# Substitutions in a nanobody against ribosome-binding factor A

The target was ribosome-binding factor A from Methanomethylovorans: MSTLSPLYDEKLQQIKAILLETFAGEDVRIIRIDLDKRGYSHNSTEIAIGILSRSQGDRKKLIDSMEKIGKINFPYTMDLIDLSRVSESLRAQLLEDGEVWKDWK

The starting nanobody, numbered sequentially along its chain, was: EVQLLESGGGEVQPGGSLRLSCAASGFTFSDFAMSWYRQAPGKQREWVSVIFGGGETFYAESVKGRFTISRDNAKNTLYLQMSSLRAEDTAVYYCAKHNNPGSWGSVYWGQGTLVTVKP

Structure prediction before any mutation:
């Protein structure tokens, strides 16, 4: 029970691969959000990924990502957050110390 | 307290139609994306459709053209109109509220309503 890190890392890499493929050619940032450092405990989220576009986010690509990720069998709770559509203060909070998976072109 | 109560499930013949409803309370309904999910016996729960607060809709490929998601923000009610039903549509259908505006993933679930399409 206490050692889920190899499975966690495996599934995280699968999610990363899907997002990088889906948003290839898009001018967006993809960030893994560090929820443990932000006291995000009340949401019970174990994996959080943010997508930040220069304008409004592409909902079609977000939905495509979700459909593919939803087919991955894993025991973790996850959020995929359109950072373009959250408040500026929440965006700044979630981006702090996040791991950049994809940066601006 | 968020509450989601599905209804409208039942038995139907192949090619038939059903309309599912989900009564929502405990949150500002119009601010949140709402989804339908389903879980067939022995399978993982799968996403079916989403409608955003502004009315934009998306569908899983398996249900495109057959299912229509809609919402009535004045009645705090989510709907799924299902037509051309097939045996593989047999599942418990769940209403789901997305937890953060602008996010996808973490949801509140309803208790589900069973749809059975007879072989």
């Amino acid at each position: 029970m206490s050692t889920l890190s190899p499975l966690y890392d495996e599934k995280l890499q699968q999610i990363k691969a899907i997002l990088l493929e889906t948003f290839a050619g898009e001018d967006v940032r993809i960030i893994r959000i560090d929820l443990d450092k932000r006291g995000y405990s009340h949401n019970s989220t174990e994996i959080a990924i943010g997508i930040l576009s220069r304008s409004q986010g592409d909902r079609k690509k977000l939905i495509d990502s979700m459909e593919k990720i939803g087919k991955i069998n894993f025991p973790y709770t996850m959020d995929l957050i359109d950072l373009s559509r959250v408040s500026e203060s929440l965006r700044a909070q979630l981006l702090e110390d996040g791991e950049v998976w994809k940066d601006w072109k | 307290e968020v509450q989601l109560l599905e209804s409208g499930g039942g038995e139907v013949q192949p090619g038939g139609s059903l309309r599912l409803s989900c009564a929502a309370s405990g949150f500002t309904f119009s601010d949140f994306a709402m989804s339908w999910y389903r879980q067939a016996p022995g399978k993982q729960r799968e996403w079916v459709s989403v409608i955003f607060g502004g009315g934009e809709t998306f569908y899983a490929e398996s249900v495109k053209g057959r299912f229509t998601i809609s919402r009535d923000n004045a009645k705090n009610t989510l709907y799924l109109q299902m037509s051309s039903l097939r045996a593989e549509d047999t599942a418990v259908y769940y209403c789901a509220k997305h937890n953060n505006p602008g996010s996808w993933g973490s949801v509140y679930w309803g208790q589900g309503t069973l749809v059975t399409v007879k072989p």

All the structures and effects on binding described here were computed by a structure prediction model, and none was measured in a laboratory.

Design 1. With F58L/S106T, predicted binding suffered relative to the starting nanobody, which was the first baseline. The binder's F58, in the CDR2 loop, had rested against R59, K60 and I63 on a target helix. Its S106, in CDR3, had hydrogen-bonded to M78 and D79 on a target strand. The variant could not be placed reliably on the target, so its contacts were unknown, and neither substitution could be blamed alone. Both were dropped.

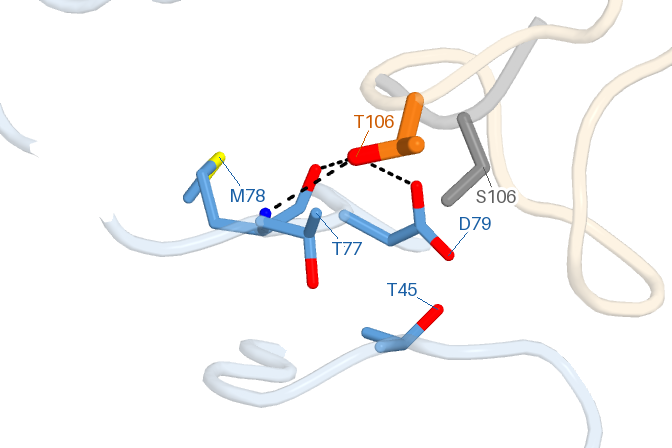
The binder's S106T is shown with target T45, T77, M78 and D79, with the old side chain in gray, the new one in orange and target residues in blue. Here and below, any dashes link polar atoms that lie close in one sampled model; the discussion ignores those that don't recur across predictions.

Design 2. The binding prediction for F58V/G102Q was a loss. In the baseline, G102 of CDR3 had made a backbone-to-backbone hydrogen bond with target D82. No dependable pose emerged for the variant. Removing the aromatic ring from binder position 58 again may have cost packing against the helix, but the glutamine could also have contributed. The baseline stood.

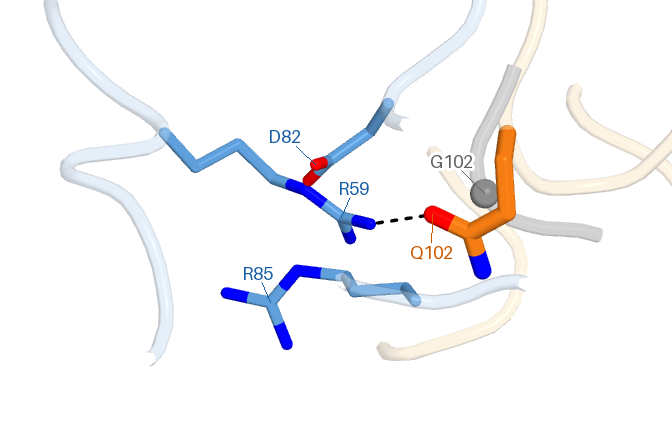
The binder's G102Q is shown with target R59, D82 and R85.

Design 3. Predicted affinity for the F52Q variant went down. F52, in CDR2, had lain against target R59 and I63. A phenyl ring can cover both an isoleucine and the hydrocarbon stretch of an arginine, a job for which polar glutamine is probably less suited. The variant's placement was too uncertain to confirm this, and the binder kept F52.

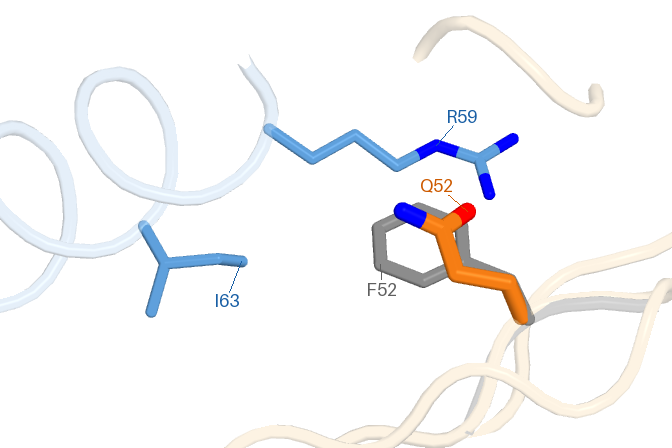
The F52Q variant is laid onto the baseline's pose, beside target R59 and I63.

Design 4. Put simply, F52I was predicted to make the binder hold the target less tightly. Isoleucine kept the position hydrophobic, yet it too gave no trustworthy pose. This suggested that the contact with target R59 and I63 depended on the size or flat shape of the ring as well as its greasiness. The substitution was discarded.

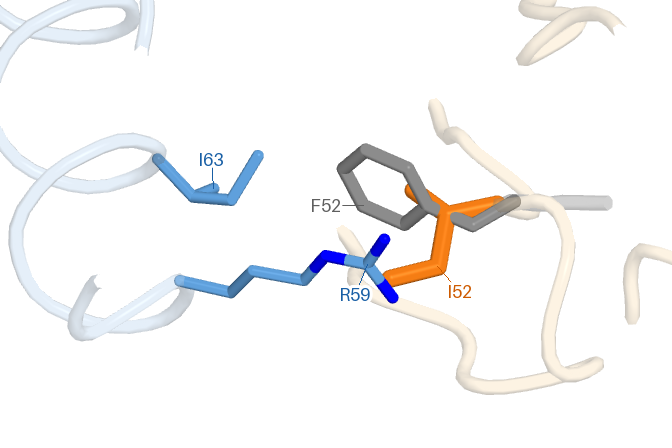
The F52I variant is overlaid on the baseline's pose, with target R59 and I63 drawn.

Design 5. The computed effect of G102L was unfavorable for binding. Glycine's bond to target D82 had used only the backbone, which leucine could in principle also offer, but the variant had no reliable pose to inspect. A bulky nonpolar side chain may have been a poor match for the charged surroundings. The starting nanobody remained the baseline.

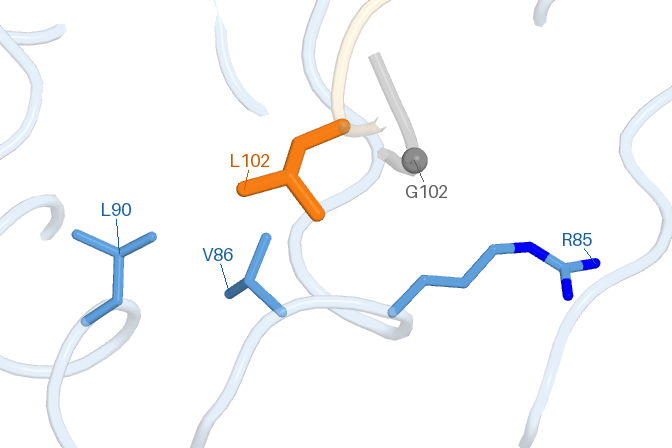
The binder's G102L is shown with target R85, V86 and L90.

Design 6. With G102D/W104F, predicted binding improved. Both CDR3 positions kept their backbone hydrogen bonds, 102 to target D82 and 104 to target L80. The aspartate added packing against target R85 and V86, while the phenylalanine retained the tryptophan's contacts with target I63 and M66 and also reached L62. The smaller ring may have settled more easily among these helix residues, although this design did not separate the two effects. The pair entered the baseline.

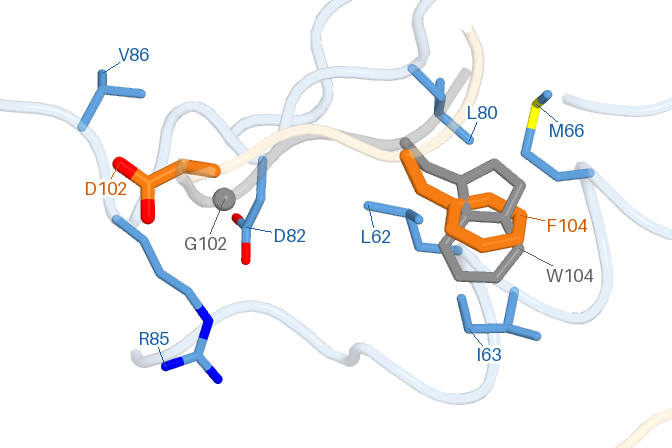
The binder's G102D/W104F is shown with target L62, I63, M66, L80, D82, R85 and V86.

Design 7. The binding prediction for F104V/G105M was a gain. The binder's G105 had only grazed the target, whereas methionine lay against target M66, I69, M78 and L80, a hydrophobic surface spanning helix and strand. Valine gave up the ring's contacts with target L62 and I63, but kept M66 and the backbone bond to L80, against which it now also packed. Both new residues hydrogen-bonded to target D79 through their backbones. Nearby, binder S103 traded contact with target I81 for a hydrogen bond to D79, and framework W47 reached target M66. Shifting bulk from position 104 to 105 plausibly filled the surface better, and the two substitutions were carried forward together.

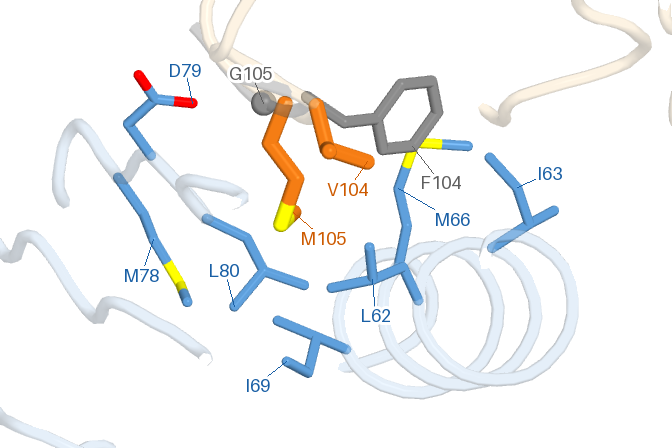
The binder's F104V/G105M is shown with target L62, I63, M66, I69, M78, D79 and L80.

Design 8. Predicted affinity for the F52G/V104I variant went down sharply, and the complex could no longer be modelled with confidence. Glycine removed the whole side chain that had covered target R59 and I63, while isoleucine enlarged the one beside target M66 and L80. The earlier losses at binder position 52 made the missing ring a likely cause, but V104I was not tested alone. Neither was kept.

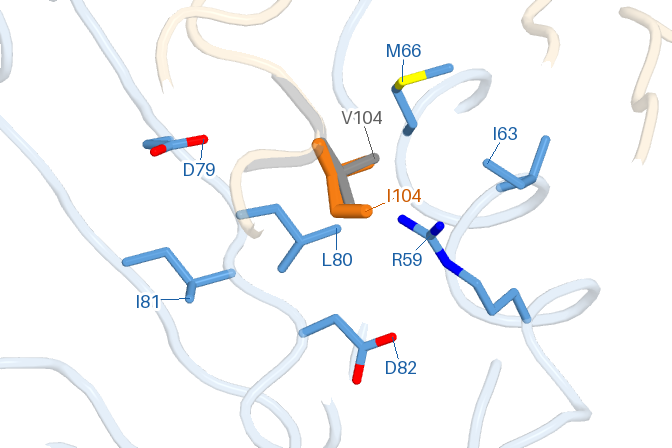
The binder's V104I is shown with target residues including I63, M66, D79 and L80.

Design 9. In short, F52M was expected to loosen the binder's grip. Methionine still touched target R59 but lacked the ring's contact with I63. A flexible hydrophobic chain apparently could not span the two helix residues as phenylalanine had, in keeping with the other replacements here. The baseline was unchanged.

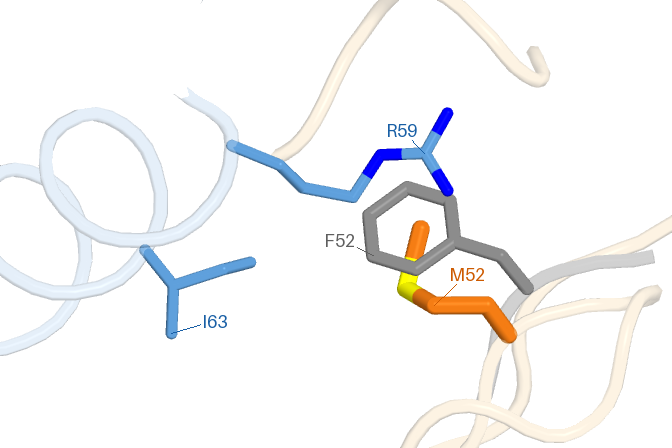
The binder's F52M is shown with target R59 and I63.

Design 10. The modelled effect of F58N/D102V was strongly unfavorable for binding. Asparagine replaced the ring that had covered target R59, K60 and I63, and valine replaced the aspartate beside target I81, D82 and V86. No credible pose was obtained. Each change resembled an earlier loss, one by removing the binder's F58 and the other by making position 102 hydrophobic, so either or both could have been responsible. Both were set aside.

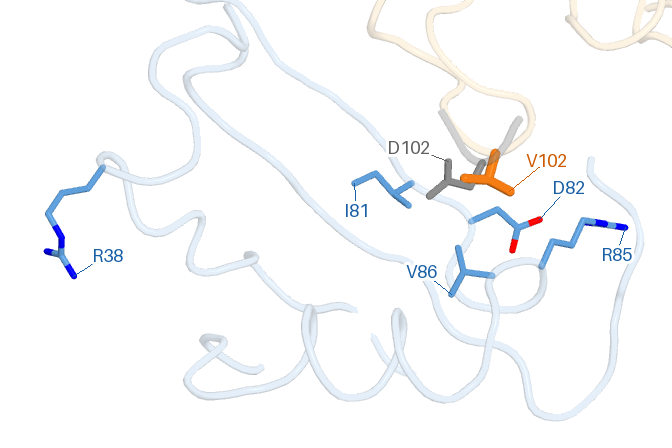
The binder's D102V is shown with target R38, I81, D82, R85 and V86.

Design 11. With G54D, predicted binding improved. The CDR2 glycine had made no lasting contact, whereas aspartate formed a salt bridge with target R59. Elsewhere, binder D102 picked up contact with target R85, and binder V104 with target I63. The likeliest reason for the gain was that a previously idle position now offered a negative charge to the arginine, without any aromatic residue being sacrificed. This design became the baseline.

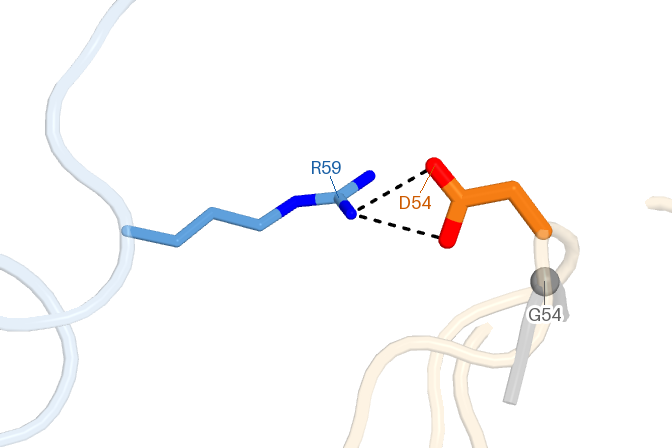
The binder's G54D is shown with target R59.

Design 12. The binding prediction for D102G was essentially no change. Glycine preserved the backbone bond to target D82 but lost the packing against R85 and V86. Binder F52 and V104 also slipped away from target I63, and binder M105 from target D79. These losses did not explain the level result, which suggested that the aspartate side chain added little in this setting. The baseline retained D102.

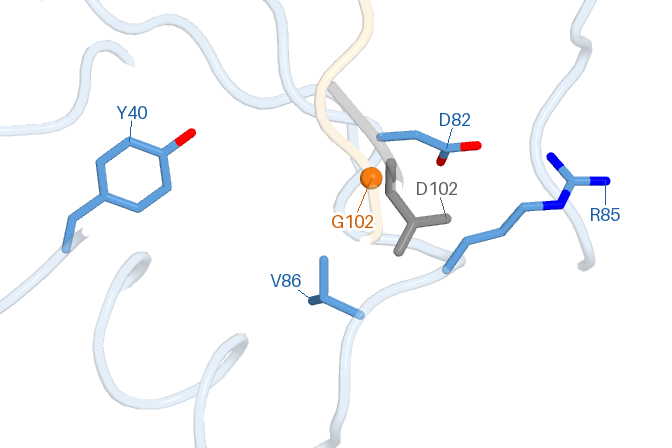
The binder's D102G is shown with target Y40, D82, R85 and V86.

Design 13. Predicted affinity for the N100L variant went up. The CDR3 asparagine had merely brushed target H42 and D79, while leucine settled against target Y40 and I81, whose aromatic and aliphatic side chains suit a nonpolar partner. The rest of the loop adjusted too. Binder D102 lost contact with target V86 but gained a salt bridge to R59, binder S103 regained target I81, and binder S106 formed a backbone bond with target M78. The benefit may therefore have come from a better-seated loop as well as the leucine's own packing. N100L was carried forward.

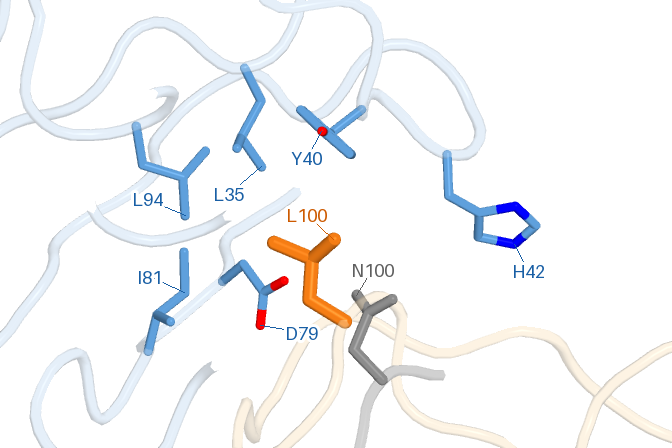
The binder's N100L is shown with target residues including Y40, H42, D79 and I81.

Design 14. Put simply, M105V was predicted to make the binder stick less tightly. Valine still met target M66 and M78 and added contact with D79, but it did not reach I69 or L80. The backbone bond between binder S106 and target M78 also disappeared. Methionine's long, unbranched chain seemed better able to extend across this hydrophobic surface, and it stayed in the baseline.

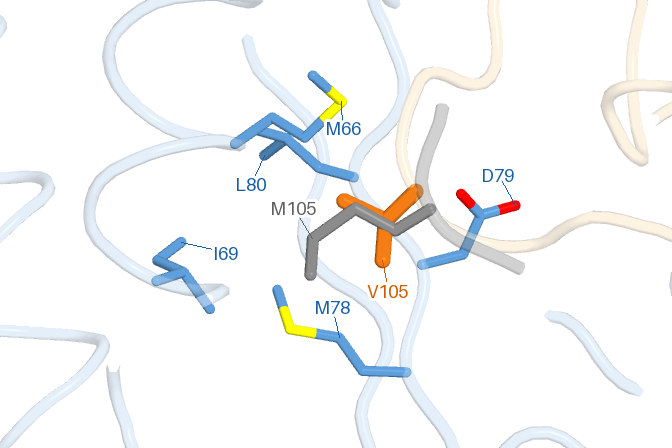
The binder's M105V is shown with target M66, I69, M78, D79 and L80.

Design 15. The computed effect of D54S/V104T was unfavorable for binding. Serine reduced the salt bridge with target R59 to a hydrogen bond. Threonine kept valine's packing against target L62, M66 and L80 and added hydrogen bonds to D79 and L80, but binder S106 lost its backbone bond to target M78. The lost charge, a hydroxyl in hydrophobic surroundings, or both may have outweighed the new bonds. Neither substitution was adopted.

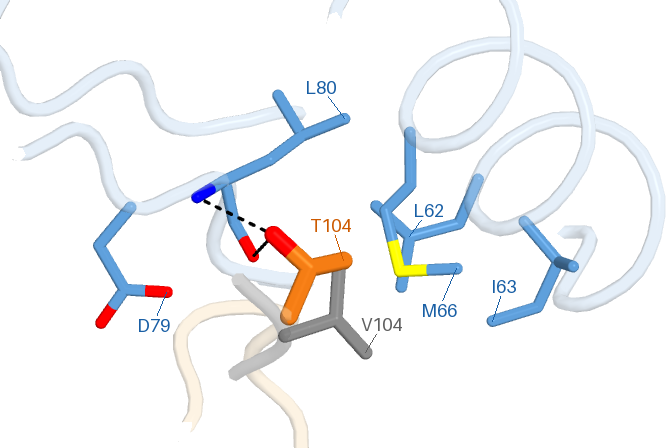
The binder's V104T is shown with target L62, I63, M66, D79 and L80.

Design 16. With S106H, predicted binding improved. Histidine kept serine's backbone bond to target M78 and its contact with D79. It added a hydrogen bond to target T45, packing against T77 and a bond from its own backbone to D79, although binder N99 lost touch with target H42. The larger polar ring probably reached loop threonines that had been too distant for serine. S106H joined the baseline.

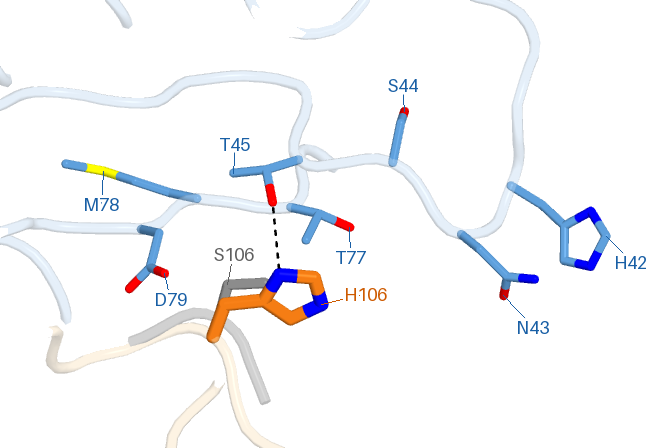
The binder's S106H is shown with target residues including T45, T77, M78 and D79.

Design 17. The binding prediction for D102L was a large loss. Leucine kept the backbone bond to target D82, lay against R85 and V86, and removed a negative charge that had sat close to D82. However, it gave up the salt bridge to target R59, and contacts were lost along CDR3: binder N99 with target D79, binder S103 with target I81, and the backbone bond of binder H106 with target M78. Glycine had been tolerated here before that salt bridge formed, and leucine had already fared worse than glycine. Leucine therefore probably unsettled the loop in addition to removing the charge. It was not kept.

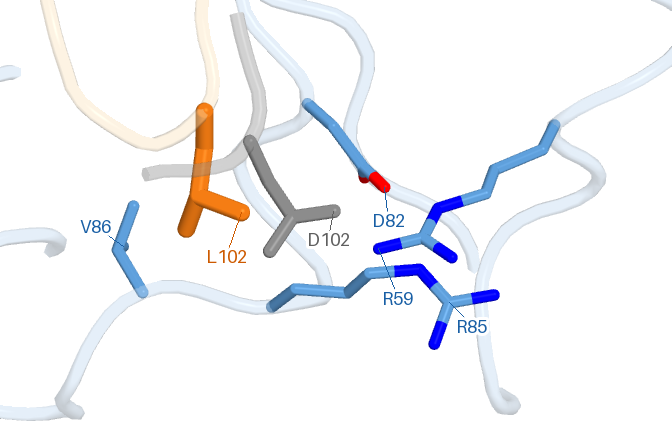
The binder's D102L is shown with target R59, D82, R85 and V86.

The best overall was design 16, which differed from the start by G54D/N100L/G102D/W104V/G105M/S106H. It was predicted to bind far better than the starting nanobody, and its interface was modelled with confidence. Its sequence was: EVQLLESGGGEVQPGGSLRLSCAASGFTFSDFAMSWYRQAPGKQREWVSVIFGDGETFYAESVKGRFTISRDNAKNTLYLQMSSLRAEDTAVYYCAKHNLPDSVMHVYWGQGTLVTVKP

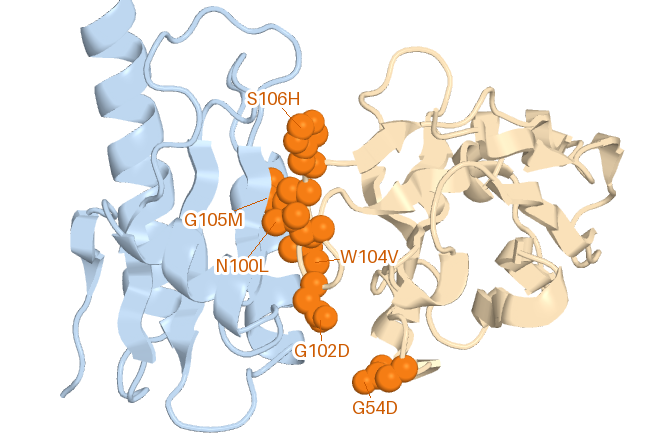
The whole final complex is shown with the target in pale blue, the binder in pale orange and the side chains that differ from the start as orange spheres.

Against the target helix bearing R59, K60 and I63, the predictions favored aromatic rings accompanied by negative charge. Binder F52 and F58 covered this surface with help from W47 and V50, while binder D54, E56 and D102 formed salt bridges with target R59. Every design that replaced either phenylalanine lost predicted affinity, though only position 52 was tested alone.

Along the target strand from M78 to D82, the predictions favored a CDR3 held by backbone hydrogen bonds at binder positions 102, 104 and 106, with N99 and S103 bonding to target D79. The preferred binder side chains were leucine at 100 against target I81, a compact valine at 104 paired with a long methionine at 105 around target M66, and histidine at 106 toward target T45 and T77. Position 102 was best left as aspartate, although glycine matched it in an earlier baseline. The predictions argued against a branched hydrophobic residue at 102, against shortening 105 to valine, and against removing the charge at 54 while making 104 polar.